Engineer: The target is the Hpt domain-containing protein from Shewanella, and the chosen site is mostly helical. Greasy side chains sit there beside several acids, with a histidine, a lysine and some small polar residues nearby. How does an antibody bury the grease without leaving the charges unanswered? These are the sequences, with residues counted straight along each chain.

Target: MEHYQQFLDTLDNDTDMVDIILNMYKEEHGEDIIKIKSSYADKNLDELFHVSHSLKGVISNFFEQEICDLLENIETSSKSGEVPPSEVIDTVCHKIEGLNQQIDKILMS
Starting antibody, VH and VL: VH: EVQLVESGGSVVQPGRALRLSCAASGITISTPYMYWVRQAPGKGLEWLGVIIPYSSATYYADSVKGRFTISRDNSKNTLYLQMNSLRIEDTAVYYCAKDDSESLFGYFHMAVWGQGTTVTVSS VL: QSVLTQPRSVSGSPGQSVTISCTGTSSDNGFYNFVSWYQQHPGKAPKFMIYDNSNRASGVPDRFSGSKSGNTASLIISGLQAEDEADYYCSSDLGFFRLVFGGGTQLTVL

Analyst: In the starting model, VH L104 and F105, in CDR-H3, cover target M24, and F105 also reaches I21, Y25 and V58. VL F96 and F97, in CDR-L3, pack on I21 too. VH S103 hydrogen-bonds to target E28, and VL N33 to target S60. Everything here about structure or binding is a model's prediction, presumably a reasonable guess, and none of it has been measured.

Engineer: Start in CDR-H2. What does VH S55->R do?

Analyst: This swap is expected to help greatly, and the variant becomes the current lead. S55 makes no steady contact with the target, whereas R55 forms a salt bridge with target D19. Neighbouring VH Y54 also comes to pack on I20 and M24. The likely reason is charge: a positive side chain suits an acidic stretch of the target.

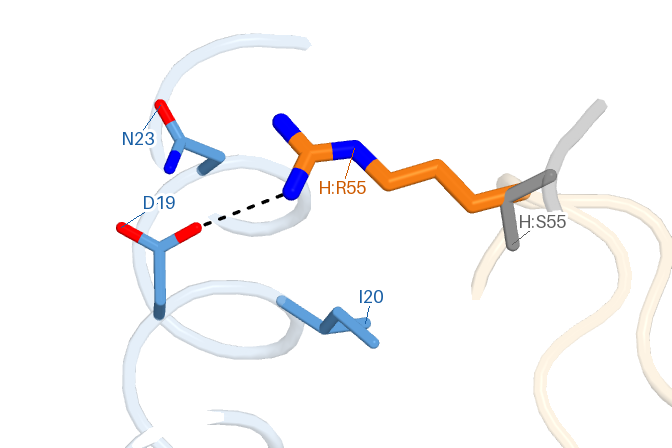
VH S55->R, with the old side chain in gray, the new one in orange, and target D19, I20 and N23 in blue. Here and below, any dashes link polar atoms that lie close in one sampled model; only those that persist from model to model count as bonds in the text.

Engineer: Now an arginine in CDR-H3: VH F108->R?

Analyst: Predicted binding is far weaker, so the current lead stays. Neither F108 nor R108 touches the target steadily. Elsewhere, VL F96 loses target V58 and F62 and picks up L11. Those changes don't clearly explain so large a drop.

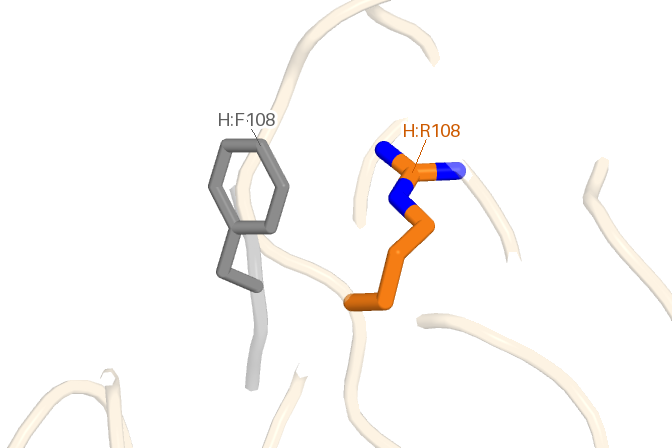
VH F108->R, where no target residue is close enough to be drawn.

Engineer: VH S103 is also in CDR-H3. What about S103->D?

Analyst: That one ranks far worse, and the current lead is kept. S103 hydrogen-bonds to target E28; D103 puts a second negative charge close to that same glutamate. Repulsion between like charges is the probable cause.

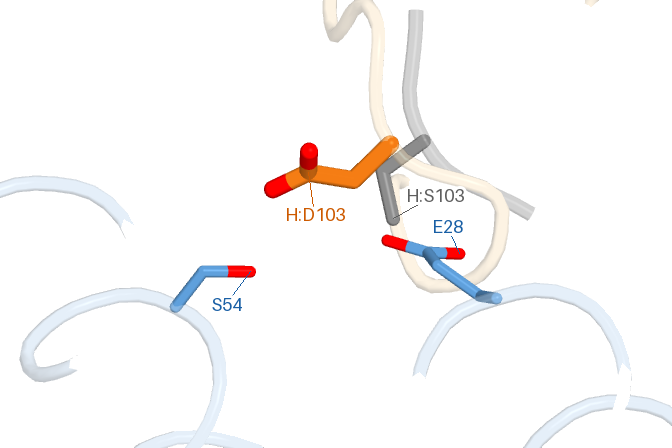
VH S103->D, with target E28 and S54.

Engineer: On the light chain, in CDR-L3, there is VL G95->E.

Analyst: The variant is expected to be a stronger binder, and it takes over as the current lead. The new side chain does little itself: G95 grazes target N61, and E95 only grazes T10. But the antibody settles differently on the target. VH R55 trades its salt bridge with D19 for two, with D14 and D16, and packs on M17, while VH Y54 leaves I20 and M24. The gain may come from R55's new acidic partners rather than from E95 directly.

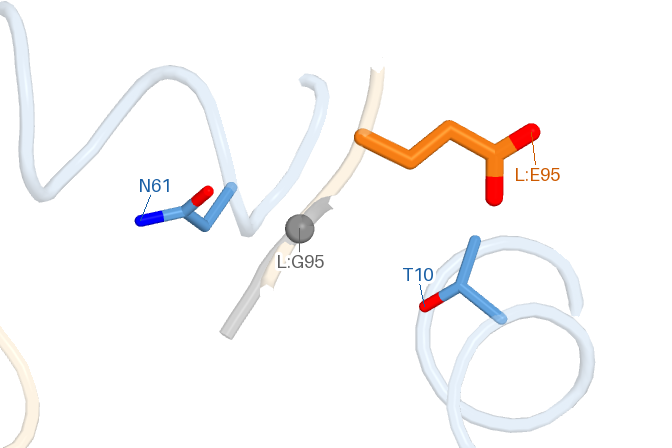
VL G95->E, with target T10 and N61.

Engineer: Does position 55 need the charge, or would an aromatic residue serve? Take VH R55->Y.

Analyst: It ranks worse, so R55 remains in the current lead. Y55 still packs on target M17 and I20, and it hydrogen-bonds to D14 and to the backbone of M17. What it cannot supply is a positive charge, so the salt bridges with D14 and D16 are gone. That loss probably outweighs the new hydrogen bonds. VH Y107 also loses its contact with H53.

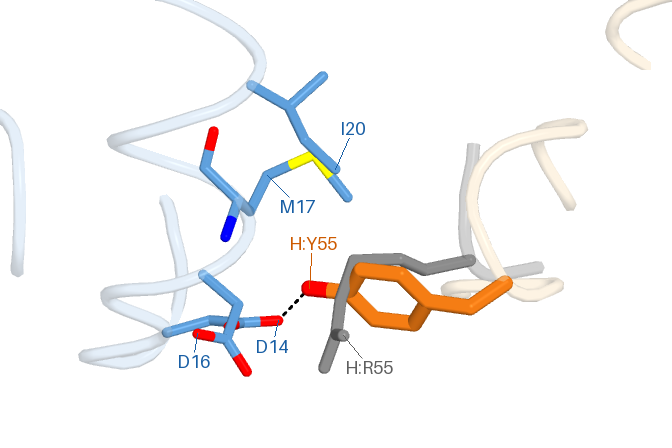
VH R55->Y, with target D14, D16, M17 and I20.

Engineer: Further along CDR-H2, what happens with VH Y59->V?

Analyst: Predicted binding is much weaker, and the current lead doesn't change. Y59 packs on target L11, but V59 has only a slight contact with M17. The antibody also shifts: VH R55 loses D14, D16 and M17, while Y54 moves onto I20, N23 and M24. Valine is probably too small to replace the tyrosine's contact.

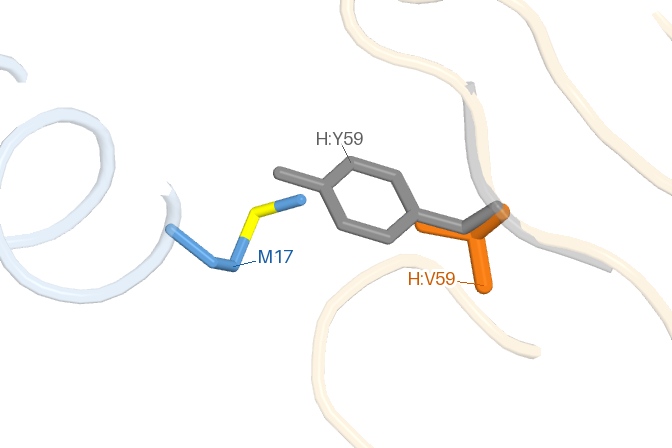
VH Y59->V, the old binder laid onto the new pose, with target M17.

Engineer: Then a larger aromatic at that position, paired with a light-chain change: VH Y59->W with VL F96->S.

Analyst: Together they are expected to hurt, and neither is carried forward. W59 packs on target M17 instead of L11. VL F96 packs on F7, I21 and N61; S96 swaps that for a hydrogen bond to the backbone of T10, while its own backbone bonds to N61. VH R55 again loses D14, D16 and M17. Losing a greasy side chain at 96 may contribute, but the pair can't be separated.

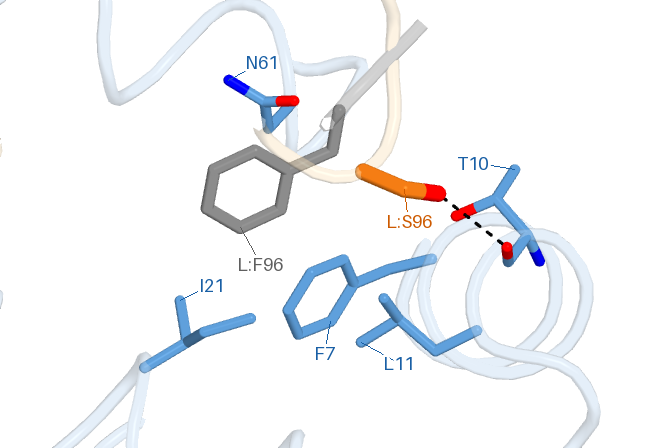
VL F96->S from the paired variant, with target F7, T10, L11, I21 and N61.

Engineer: Another pair, both in VL: G30->N in CDR-L1 and N53->T in CDR-L2.

Analyst: This pair ranks far worse, leaving the current lead in place. Both original residues have only slight contacts, G30 with target Q65 and N53 with H53, and both contacts disappear. VH Y107 also comes off H53, and VL F31 off F63. The losses point the right way but look small for such a large effect, and blame can't be assigned to either swap.

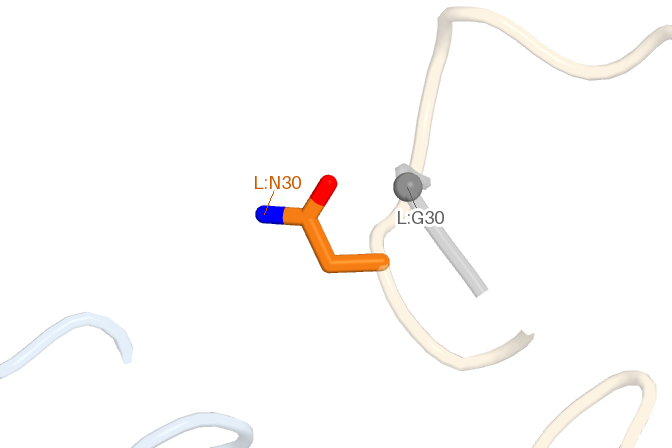
VL G30->N from the paired variant, the old binder laid onto the new pose, with no target residue close enough to be drawn.

Engineer: Position 30 again, now with a different partner: VL G30->I and VL F96->M.

Analyst: Predicted binding is stronger, and this variant becomes the current lead with both swaps. I30 makes no steady contact with the target. M96 keeps F96's packing on I21 and N61 but gives up F7. Methionine at least preserves a greasy contact at 96, though the contacts don't show where the gain comes from, or which swap supplies it.

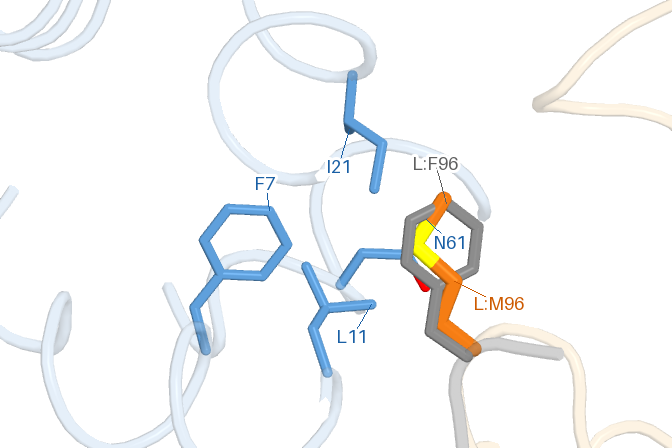
VL F96->M from the paired variant, with target F7, L11, I21 and N61.

Engineer: Back to CDR-H3. Does VH Y107->F, which removes only a hydroxyl, matter?

Analyst: It makes next to no difference to the ranking, and the current lead keeps Y107. The tyrosine packs on target H53; the phenylalanine does too, and adds S54. The aromatic ring seems to matter more here than the hydroxyl.

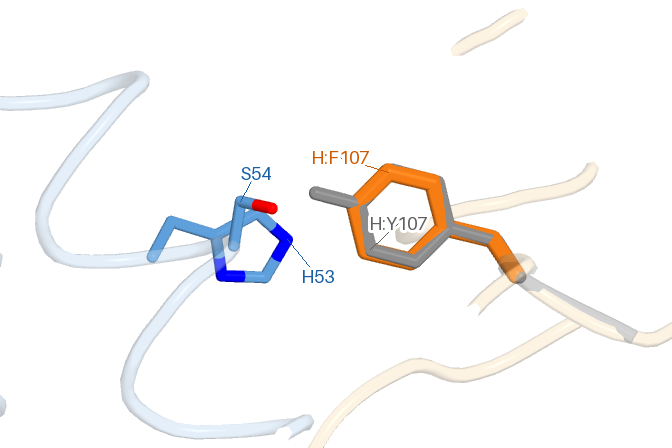
VH Y107->F, with target H53 and S54.

Engineer: In CDR-L1, consider VL F31->M.

Analyst: The swap is expected to hurt badly, so F31 stays. F31 packs on target S60, N61 and F63, while M31 merely brushes E72. Nearby, VL Y32 turns to C68 and D69, VL N33 loses K56 and G57, and VH Y107 leaves H53. Methionine is greasy too, so the likelier need is for an aromatic ring.

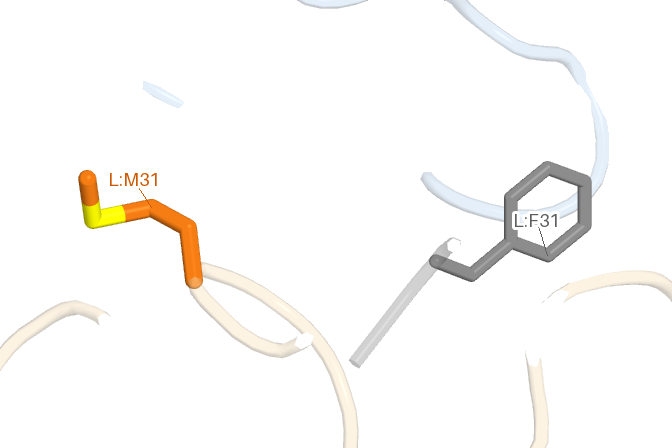
VL F31->M, the old binder laid onto the new pose, with no target residue close enough to be drawn.

Engineer: At VH S103 the aspartate brought a charge. What about a neutral side chain, S103->N?

Analyst: The variant ranks level with the current lead, which is retained. In this lead S103 has only a slight contact with target E28, and N103 has no steady one. With no added negative charge, there is nothing to repel the glutamate, which fits the contrast with aspartate.

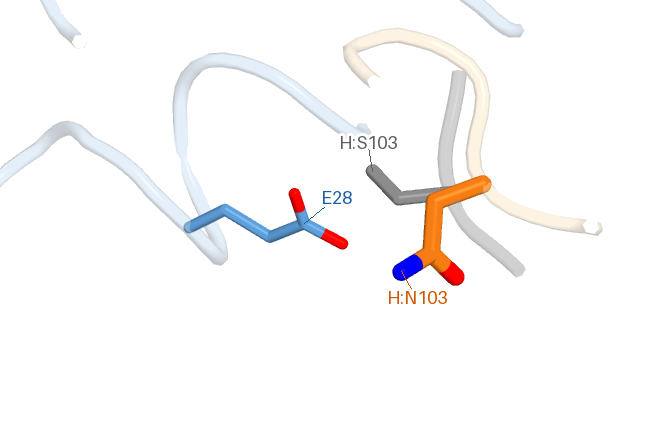
VH S103->N, with target E28.

Engineer: Then an acid in CDR-L3: VL F97->E.

Analyst: This is expected to be a far weaker binder, and the current lead stands. F97 packs on target L11 and I21. With E97 the model no longer places the antibody with confidence, so no new contacts can be read. A charged side chain is a poor match for two greasy ones, which probably explains the fall.

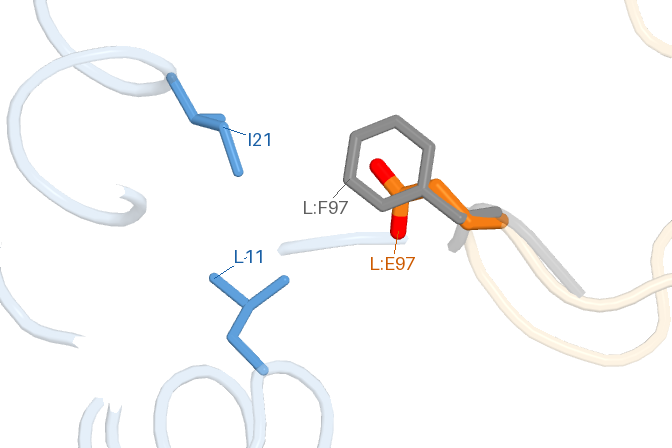
VL F97->E, laid onto the earlier design's pose, with target L11 and I21.

Engineer: VH Y59->V was tried before the two latest light-chain swaps came in. How does it fare on the present lead?

Analyst: Again it ranks far worse, and Y59 is kept. The pattern is familiar: target L11 is lost, V59 only skims M17, and the antibody shifts. VH R55 loses its salt bridge with D14 and its packing on D16, while Y54 leaves M17 for I20, N23 and M24. Too little side chain at 59 remains the simplest reading.

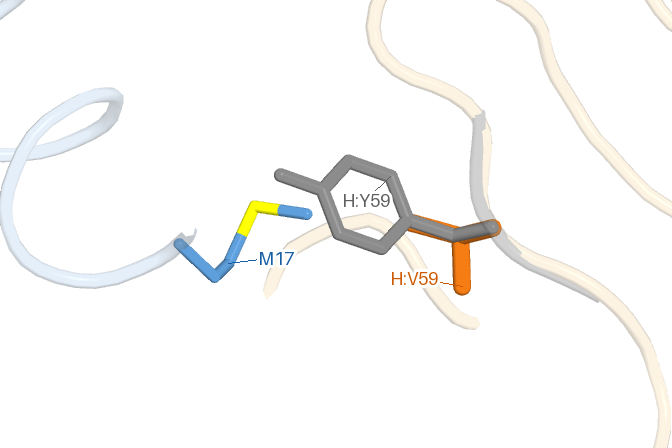
VH Y59->V on the later lead, the old binder laid onto the new pose, with target M17.

Engineer: Target E28 lies near CDR-H3. What does a positive charge do there, as VH L104->R?

Analyst: Predicted binding is much weaker, and L104 remains. L104 packs on target I20, I21 and M24. R104 does form salt bridges with E27 and E28 and still touches M24, but it gives up both isoleucines. VH F105 also loses I21 and H29, and Y107 loses H53. The new charge pairs apparently don't repay the lost greasy packing.

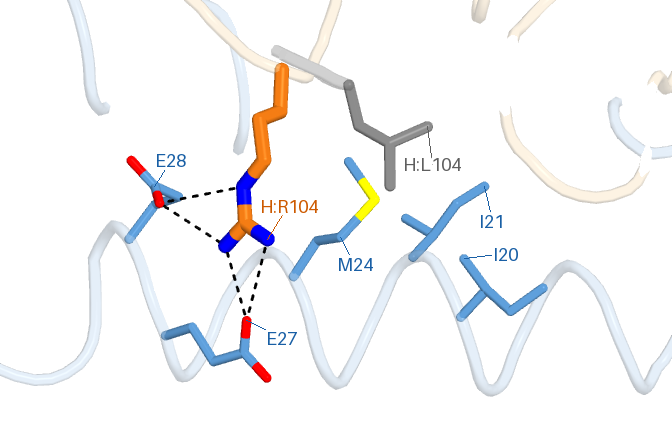
VH L104->R, with target I20, I21, M24, E27 and E28.

Engineer: Two CDR-H3 swaps at once: VH F105->N and VH Y107->W.

Analyst: The double variant ranks far worse, and the current lead is unchanged. F105 packs on target I21, M24, Y25, H29 and V58, and Y107 on H53. After the swaps the predicted placement is too uncertain to read contacts from. Putting a small polar side chain where F105 meets so much grease is a plausible cause, but the two changes were never separated.

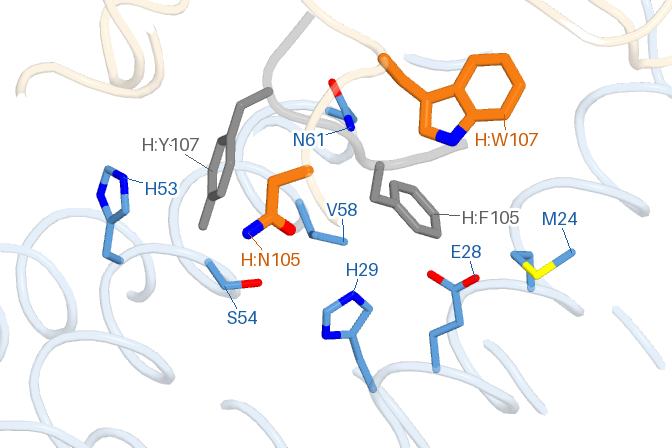
VH F105->N and Y107->W, laid onto the earlier design's pose, with target M24, E28, H29, H53, S54, V58 and N61.

Engineer: And VH L104->P?

Analyst: No real change is expected, so L104 stays in the lead. P104 still packs on target I21 and M24, losing only I20. VH Y54 moves onto I20 and M24, and Y59 onto D12. Proline is nonpolar as well, which may be why it is tolerated where arginine is not.

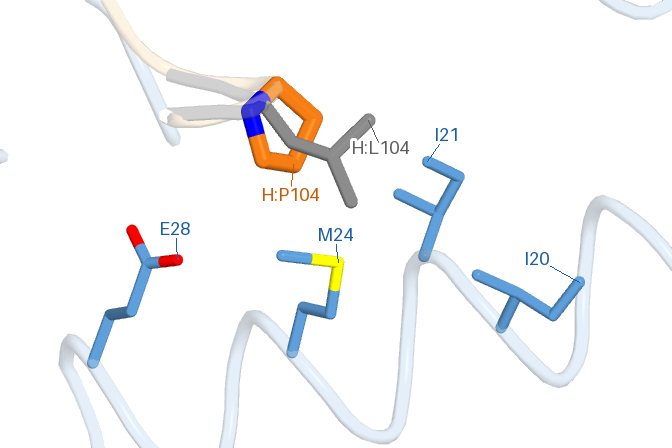
VH L104->P, with target I20, I21, M24 and E28.

Engineer: Which design is best overall, then?

Analyst: The one carrying VH S55->R with VL G95->E, G30->I and F96->M. It is expected to be a far stronger binder than the start, and its predicted interface is confident.

Final antibody, VH and VL: VH: EVQLVESGGSVVQPGRALRLSCAASGITISTPYMYWVRQAPGKGLEWLGVIIPYRSATYYADSVKGRFTISRDNSKNTLYLQMNSLRIEDTAVYYCAKDDSESLFGYFHMAVWGQGTTVTVSS VL: QSVLTQPRSVSGSPGQSVTISCTGTSSDNIFYNFVSWYQQHPGKAPKFMIYDNSNRASGVPDRFSGSKSGNTASLIISGLQAEDEADYYCSSDLEMFRLVFGGGTQLTVL

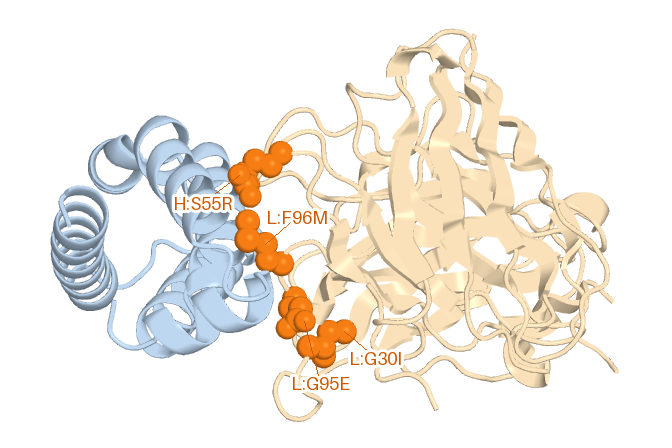
The whole final complex, with the target pale blue, the binder pale orange, and the side chains that differ from the start shown as orange spheres.

Engineer: What does this target want from a binder?

Analyst: The predictions favor a greasy core with positive charge at its acidic edge. In CDR-H3, VH L104 and F105 cover target I20, I21, M24, Y25 and V58. Position 104 should stay nonpolar: proline is tolerated, arginine is not. F105 looks worth keeping, though its only test came paired with Y107->W. Position 107 suits an aromatic ring against H53, with or without the hydroxyl.

In CDR-H2, VH R55 answers target D14 and D16, and tyrosine is a weaker substitute. Y59 packs on L11; valine fails twice, while tryptophan was tested only alongside another swap. VH K65 and VL R98 also form salt bridges with D12, but neither was varied.

On the light chain, the predictions favor phenylalanine at 31, against S60, N61 and F63, and a greasy residue at 97, against L11 and I21. Methionine works at 96 in company with I30, so its own share is unknown. VL N33 hydrogen-bonds to K56 and S60, also untested.

What to avoid is an acid beside E28, as at VH 103, where neutral serine and asparagine rank alike, and charge pushed into the greasy core. An arginine pays when it meets acids without displacing that packing. Even then, contacts are only a partial guide: VH F108->R is predicted to be harmful without touching the target at all.